The site on this Pseudomonas MutT-related NTP pyrophosphohydrolase (an 8-oxo-dGTP pyrophosphatase) posed a mixed chemical problem. Aromatic and aliphatic side chains lay among glutamates, lysines and exposed backbone, so a binder had to cover greasy surface without stranding polar groups. The binder was a 124-residue nanobody, numbered sequentially here rather than by an antibody scheme. Nothing was tested at the bench: structures and binding effects alike were model predictions.

Target: MSVIAIVIDGRKIKPTALIQLHKALNQPLQTLKSLCNEGNPILEIEVFEEDLQERLKTIRSVLEIVSGEKIAAKFYEIPYGEKYVGNKNLDKWKVTADFVNSMLNAVDDEFERQSNT

Starting nanobody, the first working design: DVQLVESGGGLVQPGGSLRLSCAASGFLFVLLSMSWFRQAPGKEREFIGAITSLEGDTYYAVSEKGRFTISRDNSKNTLYLQMNSLRPEDTAVYYCAAIFHRRISDDESFYEYWGQGTLVTVSS

This is the structural model for those sequences.
């Protein structure tokens, strides 16, 4: 399954953004701070699983927080069998926020198409 | 749980044409990047070409020399391989492969989902 990874671009994160991410990701504030300081993903999620709708909602929430707080972030689409940590091909897997939004929209469009058939 | 089933293989004379299909079951076909590979008897599996998710850009192995065309029909959840000017050396089992990713690769280990293959025999 493809993995979406989101890394905050920078070592300091606004308290308001941190609180929102804490609520959206259900992760302790200190865990999120550590991930940012280490340059590790605040979200690293396998997308195409049985609970797809909940996974998409989580990704949307993070995108909205990052955009609304004007936080610089990096996005990755990591292929089957790979992870973010220790990955030597991260430059190859880097994507834009626009691509992630396009993926989310394509899933919504496909649900609408199948519900009309 | 993507399942891939190839069809359209068979016996064809040299210089002939054949269109292979790969029917995908499961959800979100449009988000699959897909590829064709083949394996001739006694040889390693080789990359033929691929088509990207969403945008549908095509890529071909240099050795194909423009004889093969890859396309997809997202409304039918089907990948196609059009083969023209067939030669005896095209005799192989043809496989489709897929992954939920925007990129393609000529490395077979990149792909998560595989069909069981369809045999193409090019002979007089």
């Amino acid at each position: 399954m493809s993995v979406i990874a989101i890394v905050i671009d920078g070592r300091k994160i606004k308290p308001t953004a941190l609180i929102q991410l804490h609520k959206a990701l259900n992760q302790p504030l200190q865990t999120l701070k550590s991930l940012c300081n280490e340059g590790n993903p605040i979200l690293e999620i396998e997308v195409f699983e049985e609970d797809l709708q909940e996974r998409l909602k989580t990704i949307r929430s993070v995108l909205e927080i990052v955009s609304g707080e004007k936080i610089a972030a990096k996005f990755y689409e990591i292929p089957y069998g790979e992870k973010y940590v220790g990955n030597k091909n991260l430059d190859k897997w880097k994507v834009t926020a626009d691509f992630v939004n396009s993926m989310l929209n394509a899933v919504d469009d496909e649900f609408e198409r199948q519900s009309n058939t | 749980d993507v399942q891939l089933v190839e069809s359209g293989g068979g016996l064809v004379q040299p210089g002939g044409s054949l269109r292979l299909s790969c029917a995908a079951s499961g959800f979100l076909f449009v988000l699959l990047s897909m590829s064709w590979f083949r394996q001739a008897p006694g040889k390693e599996r080789e990359f033929i070409g691929a088509i990207t998710s969403l945008e549908g850009d095509t890529y071909y192995a240099v050795s194909e020399k423009g004889r093969f065309t890859i396309s997809r029909d997202n409304s039918k959840n089907t990948l196609y391989l059009q083969m023209n000017s067939l030669r005896p050396e095209d005799t192989a089992v043809y496989y489709c492969a897929a992954i939920f990713h925007r990129r393609i690769s000529d490395d077979e280990s990149f792909y998560e989902y595989w069909g069981q293959g369809t045999l193409v025999t090019v002979s007089s």

## Variant 1: R102F, E112M

The CDR3 swaps R102F and E112M ranked worse than the start. Binder R102 had hydrogen-bonded to target E77 and K94 and lain against V95 and F99, while binder E112 had bonded to the backbone of target M1. Both replacements removed polar groups, but without a reliable pose the cause stayed open.

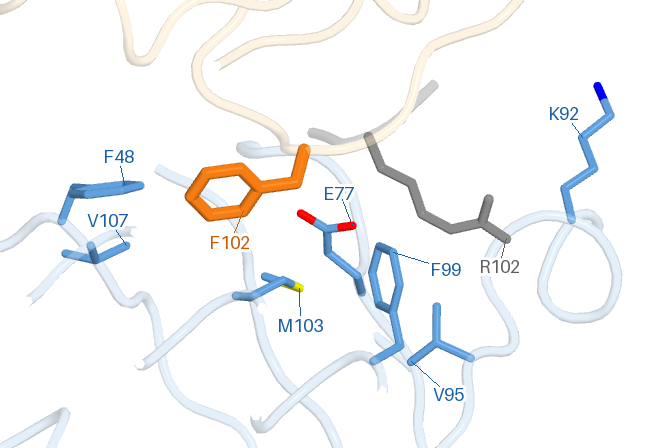
R102F near target E77, V95 and F99, with the old side chain gray, the new one orange and target residues blue. Each close-up shows one of several predicted models, with close polar atoms joined by dashes; the text goes by what most predictions agree on, which may be fewer bonds.

## Variant 2: L28P, F100W, Y113F

Combining L28P in CDR1 with F100W and Y113F in CDR3 was predicted to destabilize the complex severely. Binder L28 had covered target F48, V107 and E110, binder F100 had met target M1 and F48, and binder Y113 only grazed M1. Proline may have distorted the loop, or tryptophan crowded the interface, though the variant could not be placed confidently.

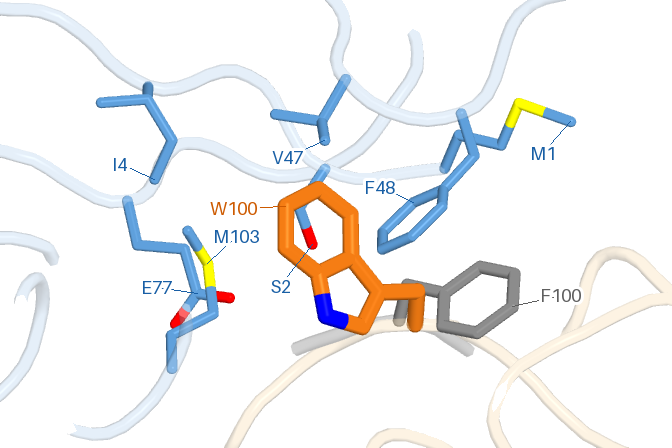
F100W beside target M1, S2 and F48.

## Variant 3: L28M, L31Y

L28M with L31Y underperformed badly in silico. These CDR1 leucines had shared target F48, with binder L31 also reaching target M103. A tyrosine hydroxyl might have been costly in such nonpolar surroundings, but no trustworthy structure backed that guess.

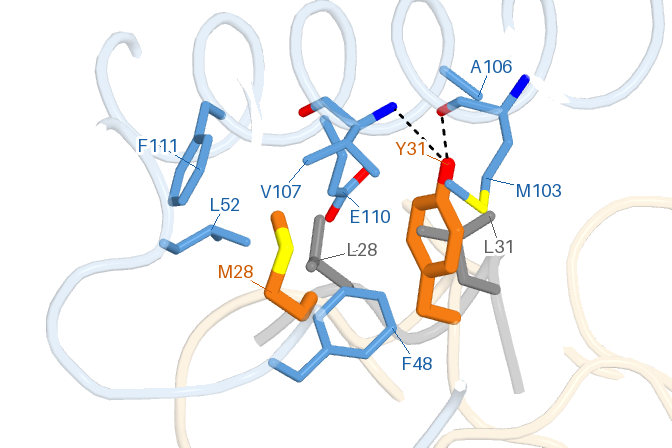
L28M and L31Y near target F48, M103 and V107.

## Variant 4: F27Y, R103W, E112I

Together, F27Y, R103W and E112I were expected to reduce affinity. In CDR1, F27 had rested on target L52 and F111, neither an obvious partner for a hydroxyl. In CDR3, R103 and E112 had bonded to the target backbone at K92 and M1. The new binding mode was too uncertain to blame any one swap.

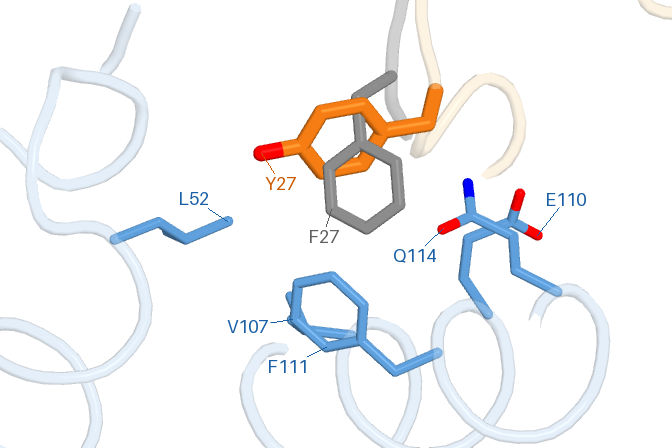
F27Y beside target L52 and F111.

## Variant 5: F100L, H101R

The adjacent CDR3 swaps F100L and H101R ranked far worse. Binder H101 had nestled against target E77, P79 and W93 while bonding to the E77 backbone. A long, flexible arginine may have been unable to copy that compact fit, although the lost ring at binder position 100 could also have mattered. No dependable pose emerged.

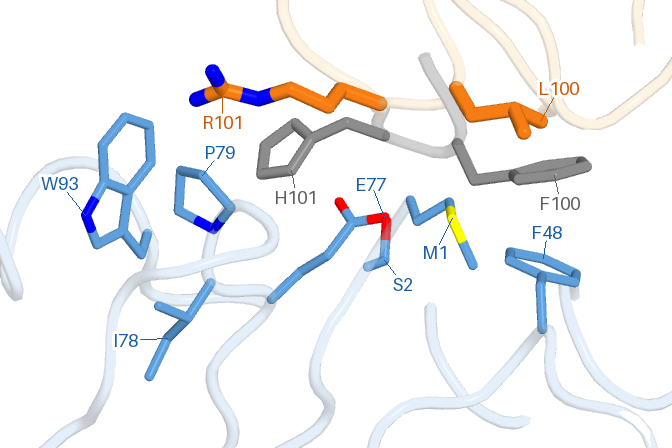
H101R and F100L among target F48, E77, P79 and W93.

## Variant 6: R103D, E112F

R103D plus E112F underperformed the start in silico. The aspartate lost arginine's bond to the target K92 backbone and its contact with W93. Binder F112 kept target Y80 but gave up the bond to M1. The charge reversal or the added ring might have contributed, and the pairing could not separate them.

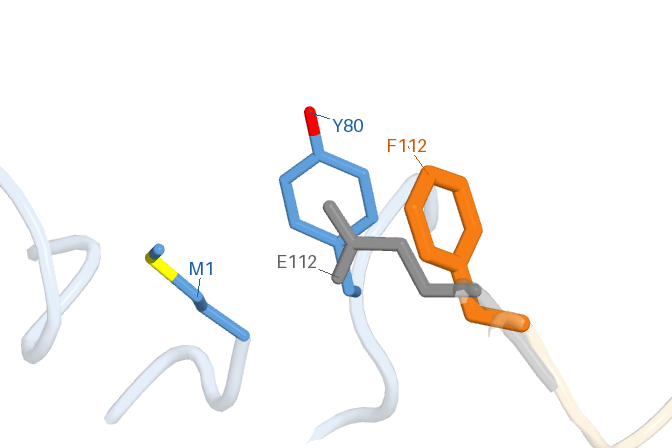
E112F with target M1 and Y80.

## Variant 7: L28F, L31F

L28F and L31F left the ranking essentially unchanged. Binder F28 added target L52, and binder F31 traded target M103 for A106, V107 and E110. CDR1 apparently had room for these nonpolar rings, but wider coverage brought no predicted benefit, so the start remained the working design.

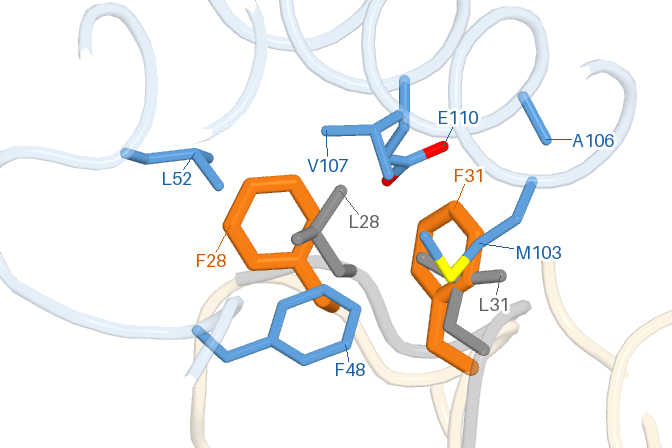
L28F and L31F near target F48, L52, V107 and E110.

## Variant 8: F100Y, R102H

F100Y with R102H was expected to enhance affinity, and both entered the working design. Binder H102 kept its backbone bond to target E77 and added one from its side chain, staying against target F99 while releasing K94 and V95. An imidazole plausibly suited a spot between a carboxylate and an aromatic ring. Binder Y100 retained target S2 and F48.

CDR1 adjusted too, with F29 and V30 engaging target E110 and binder L31 leaving target M103, so the gain could not be assigned to histidine alone.

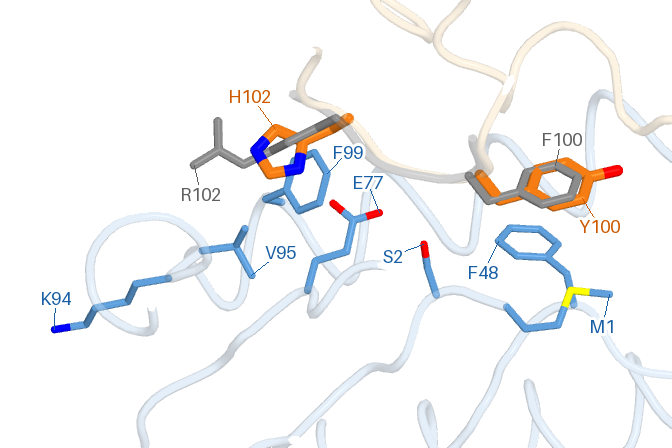
R102H and F100Y with target S2, F48, E77 and F99.

## Variant 9: I99V, H102F, E112K

The CDR3 trio I99V, H102F and E112K ranked about level with the working design and was not kept. Binder V99 lost target P79, binder F102 held target F99 and the backbone bond to E77, and binder K112 still met target Y80. The side-chain hydrogen bonds lost at binder positions 102 and 112 were therefore either dispensable or offset by something else.

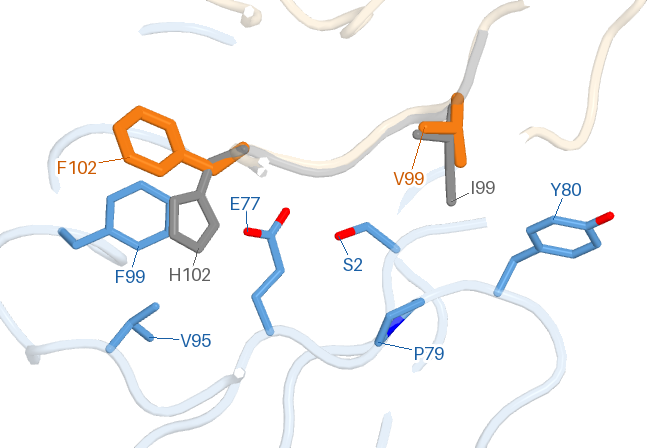
H102F and I99V near target E77, P79, Y80 and F99.

## Variant 10: L54I, D57I, E112D

L54I and D57I in CDR2, along with E112D, were predicted to stabilize the complex, and all were carried forward. Binder L54 had only brushed the target, whereas I54 settled onto its helical residues F99, S102 and M103. Branching nearer the backbone may have fitted this patch better. Neither I57 nor D112 of the binder made a lasting contact.

The pose also shifted, which complicated attribution. Binder F27 gained target M1, E49 and L52, while binder L28 lost target F48 and F111.

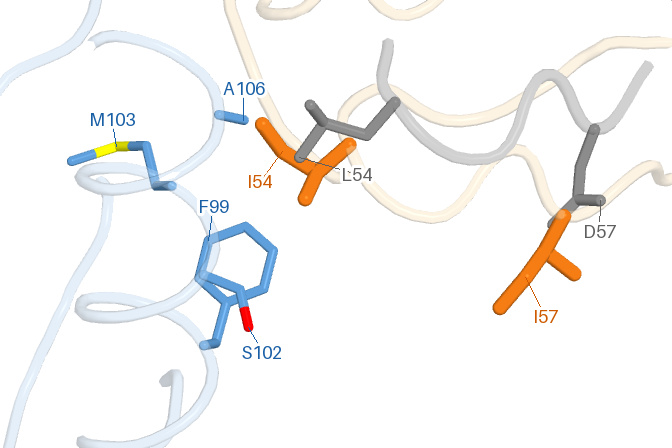
L54I and D57I with target F99, S102 and M103.

## Variant 11: L31T, Y100F

With L31T and Y100F, the nanobody ranked worse. Binder L31 had leaned on target V107, which the shorter, more polar threonine hardly reached. Either ring at binder position 100 met target M1. Weaker nonpolar packing, including binder F110 leaving target W93, may have outweighed new CDR1 backbone bonds to target E110.

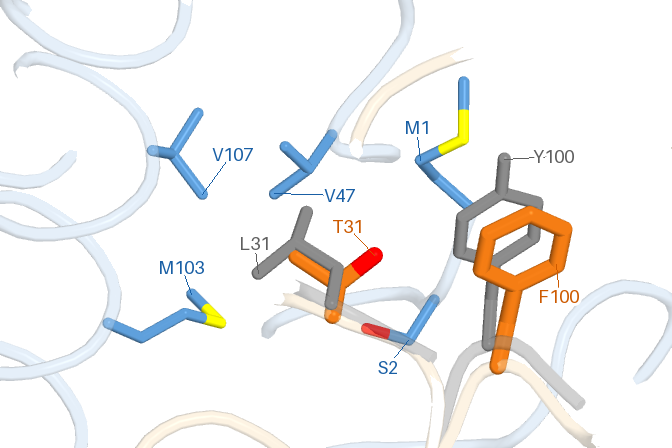
L31T and Y100F near target M1, M103 and V107.

## Variant 12: R103A, F110W

R103A and F110W outperformed the working design in silico and were adopted. In CDR3, W110 spanned target P79 and W93, where phenylalanine had been reaching only W93. Binder A103 gave up target K92 and scarcely met W93. The broader indole was a plausible source of the gain, though removing arginine's charge near a lysine might also have helped.

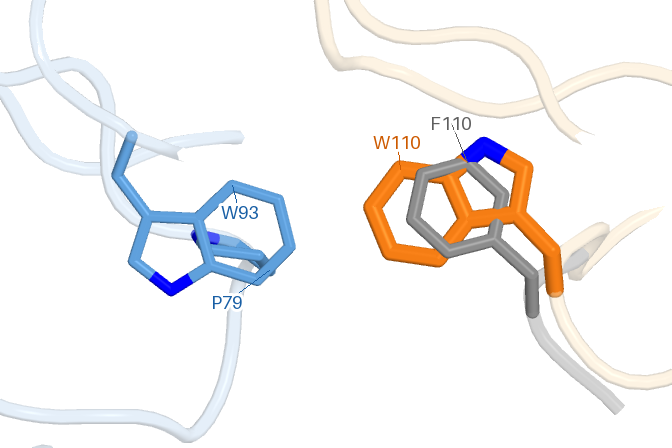
F110W beside target P79 and W93.

## Variant 13: L31N, W110Y

A large reduction in affinity was expected from L31N with W110Y. Binder L31 had covered target M103 and V107, a poor setting for an amide, and tyrosine offered target P79 and W93 less ring surface than tryptophan. Both patches may have suffered, but no confident structure was available to check.

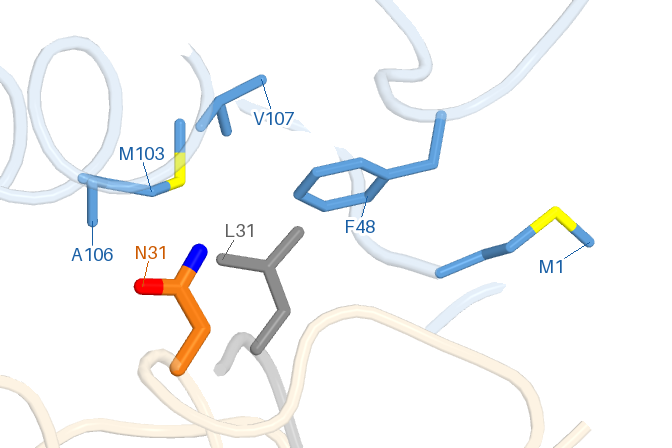
L31N near target M103 and V107.

## Variant 14: L28F, Y100T

L28F paired with Y100T was predicted to destabilize the complex. Binder F28 added target F48, L52 and F111, but its neighbour F27 lost target E49 and L52, suggesting that the rings competed for space in this pose. Binder T100 made a backbone bond to target S2 but lacked tyrosine's packing against M1.

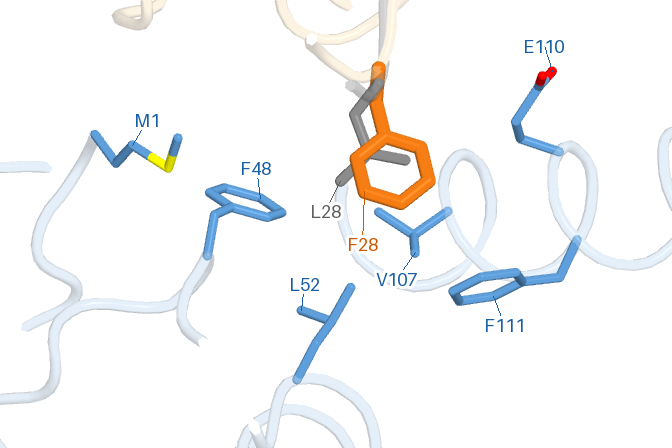
L28F among target F48, L52, V107 and F111.

## Variant 15: M34L, I54V

M34L and I54V ranked better and joined the working design. Binder V54 met the same target residues as isoleucine had (F99, S102 and M103), and CDR1 position 34 had no persistent target contact before or after. The contacts did not explain this gain.

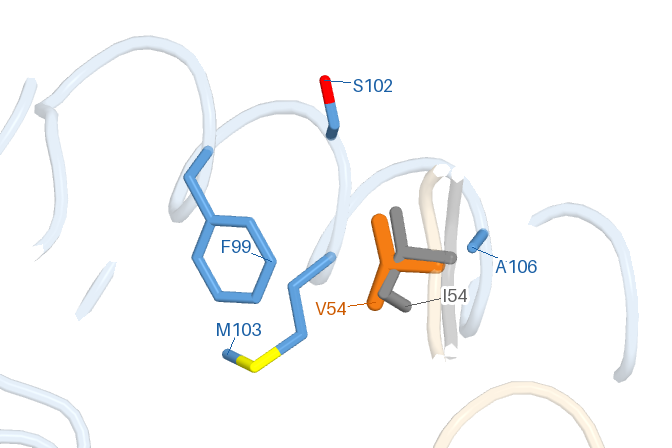
I54V beside target F99, S102 and M103.

## What the predictions favored

Variant 15 was the best overall and ranked far better than the start. It carried M34L, L54V, D57I, F100Y, R102H, R103A, F110W and E112D.

Final nanobody: DVQLVESGGGLVQPGGSLRLSCAASGFLFVLLSLSWFRQAPGKEREFIGAITSVEGITYYAVSEKGRFTISRDNSKNTLYLQMNSLRPEDTAVYYCAAIYHHAISDDESWYDYWGQGTLVTVSS

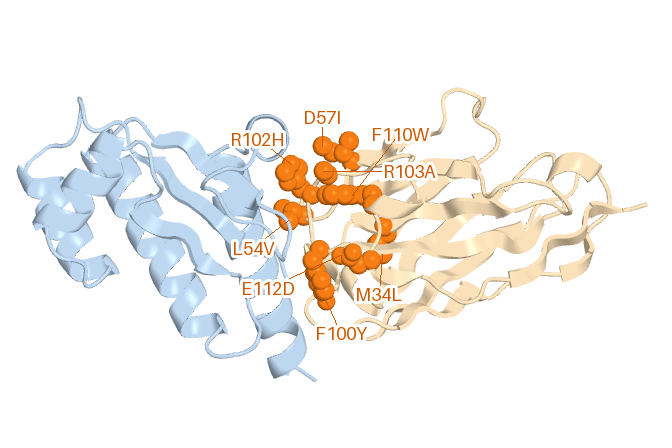
The final complex, with the target pale blue, the binder pale orange and side chains that differ from the start as orange spheres.

The predictions favored nonpolar CDR1 and CDR2 side chains along the target's helices. Binder F27 lay on target M1, E49 and L52, binder leucines 28 and 31 shared target V107, and a beta-branched residue at binder position 54 met target F99, S102 and M103.

In CDR3 they favored rings: Y100 against target M1, histidines at 101 and 102 hydrogen-bonding to target E77, and binder W110 across target P79 and W93. The binder's long, charged R103 and E112 were replaceable.

The choices to avoid were polar residues at binder position 31, proline at 28, nonaromatic residues or tryptophan at 100, and arginine at 101. Each was tried only alongside other swaps, so these cautions remained inferences. Simply enlarging CDR1 side chains to touch more of the target did not improve predicted binding.